# Review of nanobody variants against a Bacteroidia HPt domain-containing protein

The target is an HPt domain-containing protein from Bacteroidia.

Target sequence: MEKENYPLDLGYLDDVAGGDIEFKKELVKIFLQQVPVFIENMKKFQVEKDLENLAKEAHTAKSSVLIFGMEETGANLKKIQLLAEENQTQQIPMLLEKSIRDMEEIILPLQHFMES

Starting nanobody, numbered sequentially along the chain: EVQLVESGGGLVQPGGSLRLSCAASGFPFDDYLMSWVRQAPGKGLEWIGRILQNGITKYNPSLESLVTISRDNSKNTLYLQMNSLRAEDTATYYCARESGGEDGGRIEPDYWGQGTTVTVSS

Folding the sequences together gives this model.
Amino acid sequence: MEKENYPLDLGYLDDVAGGDIEFKKELVKIFLQQVPVFIENMKKFQVEKDLENLAKEAHTAKSSVLIFGMEETGANLKKIQLLAEENQTQQIPMLLEKSIRDMEEIILPLQHFMES
Amino acid sequence: EVQLVESGGGLVQPGGSLRLSCAASGFPFDDYLMSWVRQAPGKGLEWIGRILQNGITKYNPSLESLVTISRDNSKNTLYLQMNSLRAEDTATYYCARESGGEDGGRIEPDYWGQGTTVTVSS
Repeated sequence: MEKENYPLDLGYLDDVAGGDIEFKKELVKIFLQQVPVFIENMKKFQVEKDLENLAKEAHTAKSSVLIFGMEETGANLKKIQLLAEENQTQQIPMLLEKSIRDMEEIILPLQHFMES
Repeated sequence: EVQLVESGGGLVQPGGSLRLSCAASGFPFDDYLMSWVRQAPGKGLEWIGRILQNGITKYNPSLESLVTISRDNSKNTLYLQMNSLRAEDTATYYCARESGGEDGGRIEPDYWGQGTTVTVSS
């Protein structure tokens, strides 16, 4: 029953939503639906050595995590994007593992937010 | 340096459609919220909507049925699609970059384009 909790900071999301609670919840709902897809796709593209699609998926994931204040995760995803575009793959497995862990660890905190 | 350049304005007949573009340079476009704002002659600024980094949009409720905002991060370009145009949609249309929290957590425009003029007339 160990917790995999990302420290939740919704300050940016609050500002983006401008006090619209229903819009904020919709953004969280959409993100929770996207995270498993980002993870599955990036793992697939890494295994297939499909660097073009890995870069595109990392870029899309970065755009989403930034809304939820995940700045370090966003920076790592940008590094994955740039390295994949330059065909420089040595650091990608470590960056991807950390990024996936971050995204997995924010799921439960966000689900809890949605239930409160 | 940060630059936002609108284009695609012009004369259009009532009921017509028009797509405006905003070319962005000098900053990491895909990291920022972007918005469209318009100003009819002799009027104040009217917010049209904003688009988040992930492509999700929020619109002025009075314009929501008439406009669609989109972005193409690979081309550093923001778009405004307008349909069923009316004379009251005559305005100068501006794109804007929105600051993300550096001003004490408030999101607001920090750079503006020069604008592109749309005239809706028979």

All structures and binding effects described here are computed predictions, and none has been measured in an experiment.

## 1. N54Y and G105E

In the starting binder, N54 of CDR2 rests against target I67, while G105 of CDR3 grazes target D15. Together, N54Y and G105E are predicted to impair binding, so the start remains the incumbent. The variant cannot be placed reliably on the target, leaving no contacts to explain the loss or separate the edits.

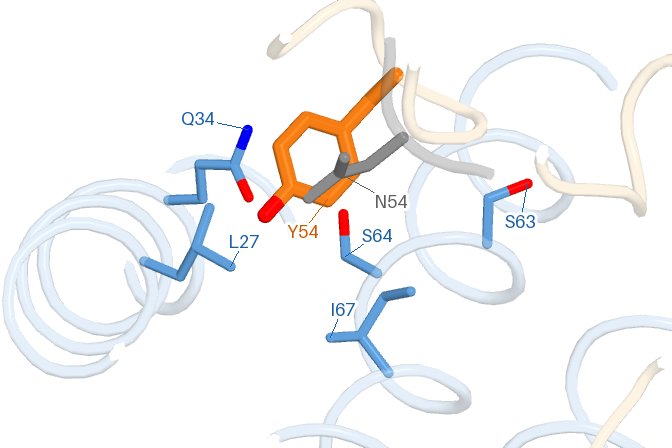
N54Y near target L27, Q34, S63 and I67, with the old side chain in gray, the new one in orange and target residues in blue. Here and below, any dashes link polar atoms that lie close in one sampled model; some don't hold up in repeat predictions, and the text doesn't count them.

## 2. I107A

I107A shortens a CDR3 side chain that lies against target Y12 and D15. Predicted binding is stronger, and this variant becomes the incumbent.

A107 keeps both neighbors, adds target V16 and hydrogen-bonds to D15 through its backbone. Elsewhere, binder R50 settles against V16, binder R106 meets D15, and the backbone of binder S99 bonds to Y12. Binder Q53 loses its bond to Y12, and binder N54 leaves target I67. The smaller side chain probably lets CDR3 sit closer to the target helix.

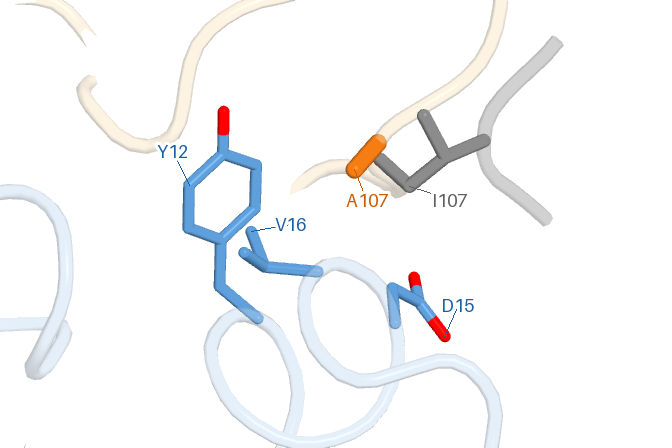
I107A beside target Y12, D15 and V16.

## 3. G101P

Binder G101 in CDR3 makes only glancing contact with target Y12, L66 and E71. G101P is predicted to stabilize the complex and is carried forward. The proline sits against Y12 and L66. Its ring offers nonpolar surface to both while restricting a flexible backbone, and either effect could account for the gain.

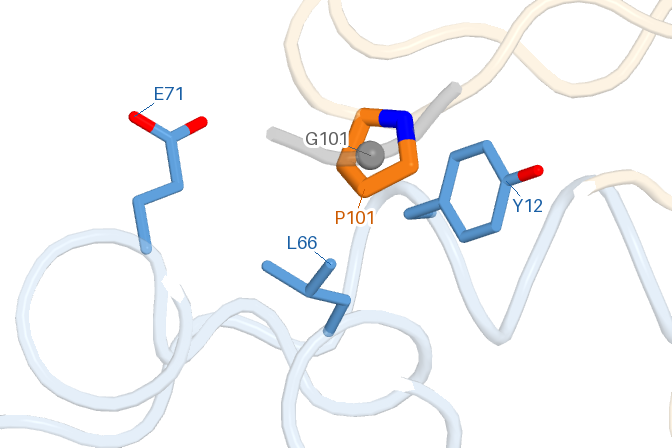
G101P with target Y12, L66 and E71.

## 4. K58L and A107V

K58L replaces a CDR2 lysine that contacts target F23 and forms a salt bridge with target D20. A107V enlarges the alanine facing target Y12, D15 and V16. The pair is predicted to destabilize the complex, and neither edit is kept.

L58 touches target A17 and F23 but gives up D20, while V107 retains the alanine's contacts. Binder R106 loses its salt bridge to D15, and binder R50 loses its bond to the D15 backbone and its packing against V16. The lost polar interactions are a plausible cause, though neither edit is tested alone.

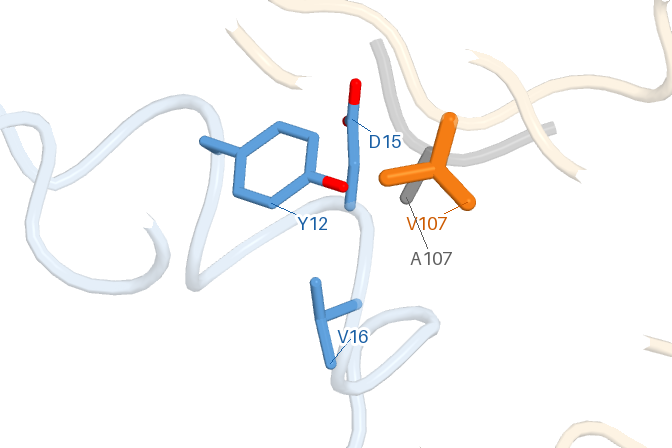
A107V next to target Y12, D15 and V16.

## 5. D30T

In CDR1, D30T replaces an aspartate that hydrogen-bonds to target H59. Predicted binding is essentially unchanged, and the incumbent keeps D30. The threonine only brushes target H59 and S63, which suggests that the original hydrogen bond contributes little.

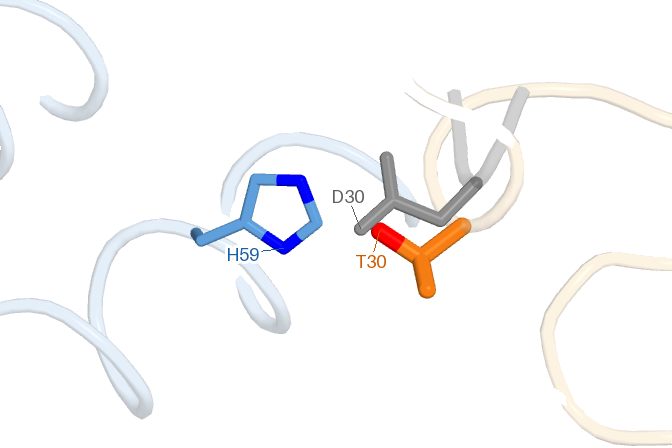
D30T beside target H59.

## 6. D31N and S99W

D31N neutralizes the CDR1 aspartate that forms a salt bridge with target K62. S99W enlarges a CDR3 residue whose backbone bonds to target Y12. Predicted binding is much weaker, so the incumbent stands.

N31 hydrogen-bonds to K62 and touches target L66, while W99 loses the backbone bond and scarcely reaches Y12. Binder R50 no longer packs against target V16. New contacts, including a salt bridge from binder D30 to K62 and a backbone bond from binder E102 to target E71, do not compensate. The missing charge, the bulky indole or both may be responsible.

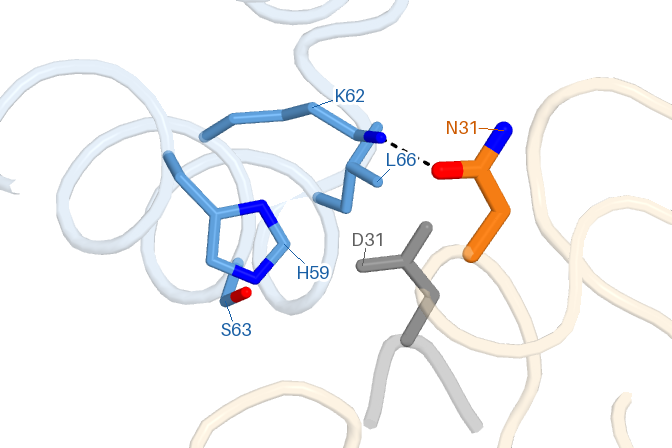
D31N among target H59, K62, S63 and L66.

## 7. P101G and R106G

Binder P101 rests on target Y12 and L66, and binder R106 forms a salt bridge with target D15. P101G and R106G remove both CDR3 side chains. This is predicted to impair binding severely, and the variant is set aside. No dependable bound structure emerges. The loss fits the earlier benefit of proline, but the share due to R106G is unknown.

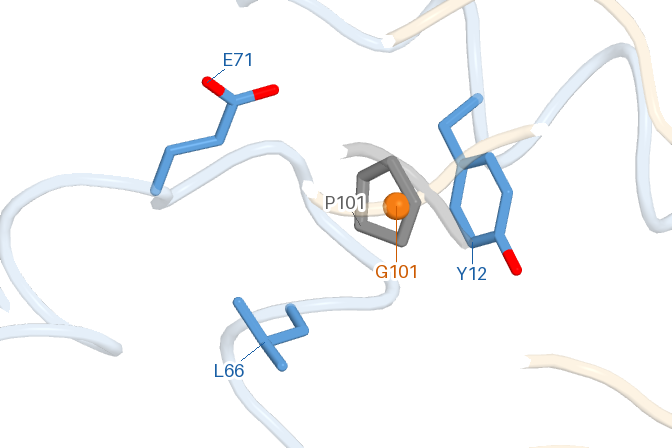
P101G near target Y12, L66 and E71.

## 8. D31G

D31G removes the binder carboxylate that pairs with target K62. The edit is predicted to destabilize the complex greatly, so D31 stays. The modelled placement is too uncertain to yield contacts. Loss of the charge pair would fit both this variant and the one containing D31N, although glycine may also loosen CDR1.

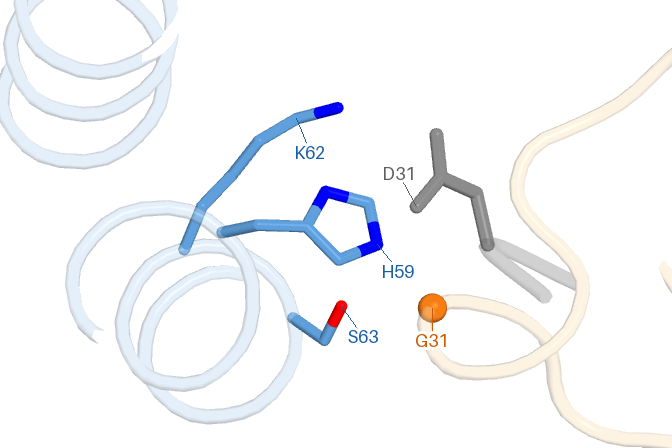
D31G with target H59, K62 and S63.

## 9. L33F

L33F puts an aromatic ring in place of the CDR1 leucine that touches target V16. Predicted binding is far weaker, and the leucine is retained.

F33 reaches target Y12 and I67 as well as V16. However, binder R50 and L52 both lose their packing against V16, and R50 loses its bond to the backbone of target D15. The ring appears to gain its contacts by crowding out its neighbors.

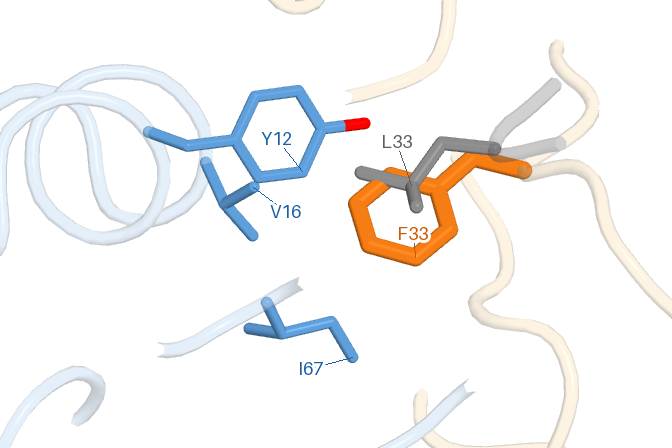
L33F among target Y12, V16 and I67.

## 10. L33F and L52F

Binder L33 and L52 both contact target V16, and L52, in CDR2, also meets target L27. Combining L33F with L52F is predicted to impair binding sharply, leaving the incumbent in place. There is no trustworthy bound arrangement to inspect. Crowding is plausible, but L33F alone already causes a large loss, so the effect of L52F is unresolved.

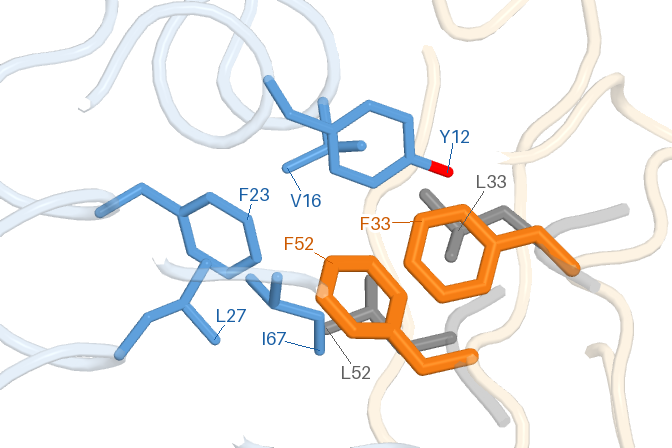
L52F and L33F with target Y12, V16, F23, L27 and I67.

## 11. K58H and G100P

K58H replaces the binder lysine that pairs with target D20 and leans on target F23. G100P changes a CDR3 glycine that skims target Y12. The variant is predicted to improve binding and becomes the incumbent, with both edits.

H58 hydrogen-bonds to D20 and fits against target A17, D20 and F23, while P100 still only skims Y12. Binder D30 loses its bond to target H59, and binder L52 leaves target V16. Histidine may suit this mixed polar and nonpolar patch, and proline may stiffen CDR3, but the gain cannot be assigned to either alone.

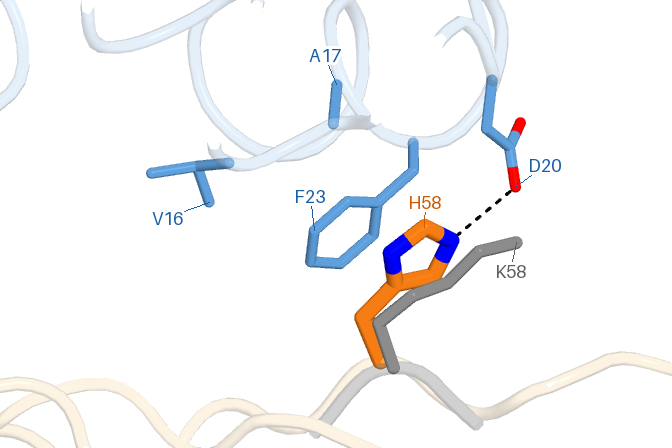
K58H beside target V16, A17, D20 and F23.

## 12. Q53R and R106K

Q53R adds length and positive charge to a CDR2 residue lying against target S63. R106K shortens the binder side chain paired with target D15 while preserving its charge. Predicted binding is much weaker, and both edits are dropped. Without a reliable model of the complex, contacts cannot show which edit matters.

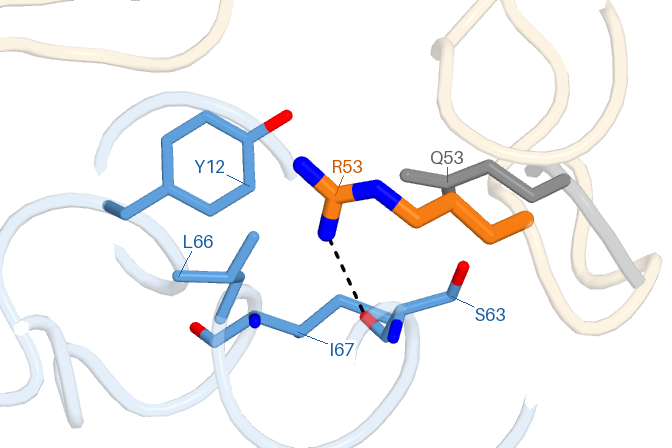
Q53R near target Y12, S63, L66 and I67.

## 13. H58N

Binder H58 contacts target A17 and F23 and hydrogen-bonds to target D20. H58N is predicted to destabilize the complex, so histidine remains. The asparagine keeps F23 and bonds to the backbone of target V16, but loses A17 and D20. The smaller amide probably spans this patch less well than the imidazole ring.

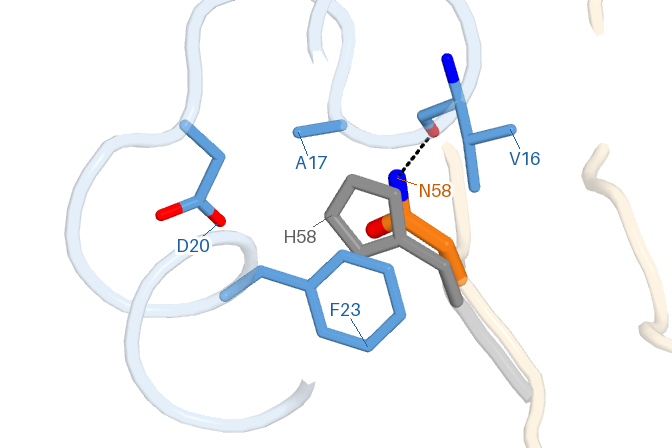
H58N with target V16, A17, D20 and F23.

## 14. I56P

I56P alters a CDR2 isoleucine nestled against the hydrophobic target residues F23, L27 and I30. Predicted binding is weaker, and the edit is not kept. Proline retains only L27, although binder L33 gains contact with target Y12. The compact ring likely covers too little of the patch, and it may also strain the backbone.

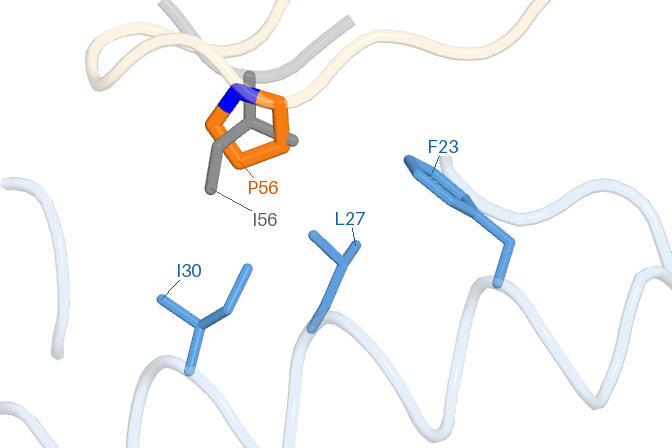
I56P facing target F23, L27 and I30.

## 15. H58Y

H58Y places a larger ring where the binder histidine meets target A17, D20 and F23. It is predicted to impair binding greatly, and the incumbent is unchanged.

Tyrosine still hydrogen-bonds to D20 and contacts F23, but loses A17. The hydrogen bond to target H59 shifts from binder D31 to D30, and binder L33 gains target Y12. The longer side chain may alter how the binder sits, though these modest changes do not explain so large a loss.

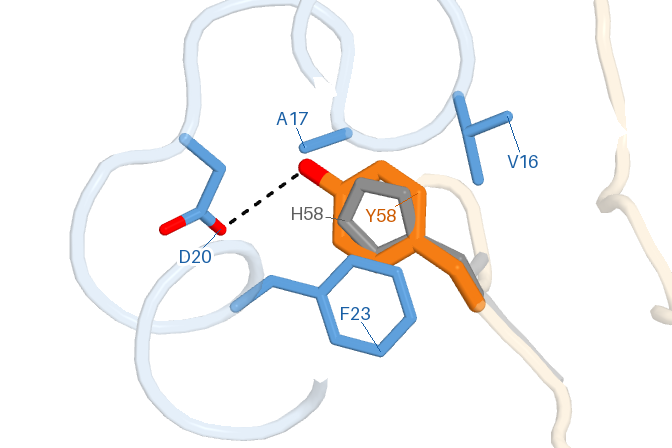
H58Y next to target V16, A17, D20 and F23.

## 16. R106Y

Binder R106 lies along target D15 and forms a salt bridge with it. With R106Y, predicted binding is far weaker, so arginine stays. Tyrosine maintains contact with D15 but cannot pair with its charge. Since no other contacts change, the salt bridge is the likely source of the difference.

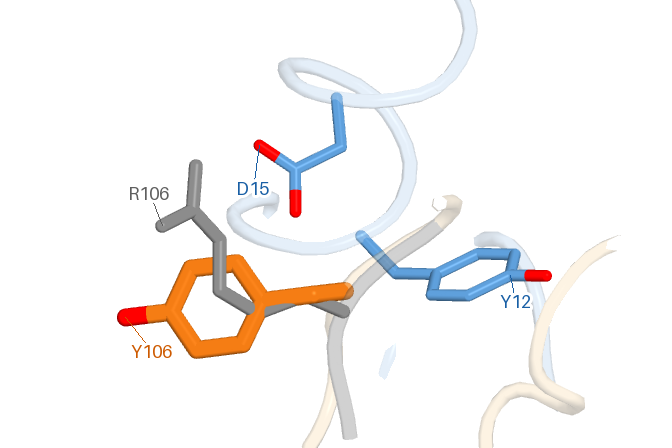
R106Y beside target Y12 and D15.

## 17. S99V

S99V puts a branched, nonpolar side chain on the CDR3 residue whose backbone bonds to target Y12. The edit is predicted to destabilize the complex and is not adopted. The backbone bond survives, binder L33 gains Y12, and binder E102 gains target L66, so the contacts do not explain the result. Valine may be less compatible with the loop's shape.

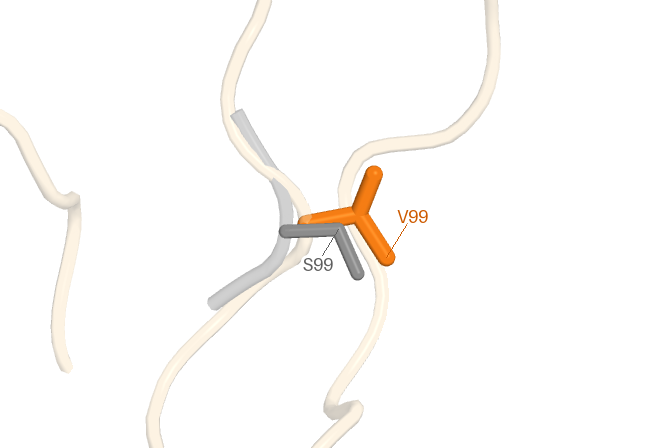
S99V, with no target residue close enough to be drawn.

## The final design and what the predictions favor

The best design of the series is variant 11, which carries K58H, G100P, G101P and I107A. Its predicted binding is much stronger than that of the start, and its interface is modelled with moderate confidence.

Final sequence: EVQLVESGGGLVQPGGSLRLSCAASGFPFDDYLMSWVRQAPGKGLEWIGRILQNGITHYNPSLESLVTISRDNSKNTLYLQMNSLRAEDTATYYCARESPPEDGGRAEPDYWGQGTTVTVSS

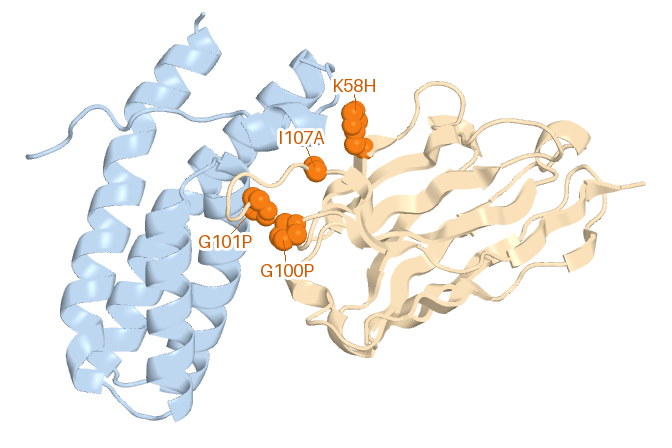
The final complex, with the target in pale blue, the binder in pale orange and side chains that differ from the start as orange spheres.

In CDR3, the predictions favor a close fit against target Y12, D15 and V16. That means a small alanine at binder position 107, arginine at 106 to pair with D15, and proline at 101 against target Y12 and L66. Serine is preferred to valine at binder 99, while P100 is supported only in combination with H58. The backbones of binder D103 and G104 also bond to target E71, though neither position is varied.

In CDR1, the predictions favor aspartate at binder 31 opposite target K62 and leucine at binder 33 against target V16, while position 30 tolerates threonine. In CDR2, they favor isoleucine at binder 56 to cover target F23, L27 and I30, and histidine at binder 58 to span target A17, D20 and F23. Binder R50, L52 and Q53 complete this surface, meeting target V16, L27 and S63 respectively.

The changes to avoid, according to these predictions, are removing the charge at binder 31 or 106, adding bulk at 33, 99 or 107, placing proline at 56, and exchanging H58 for asparagine or tyrosine. A larger side chain that touches more of the target can still weaken predicted binding, so each edit is best judged together with its effect on neighboring residues.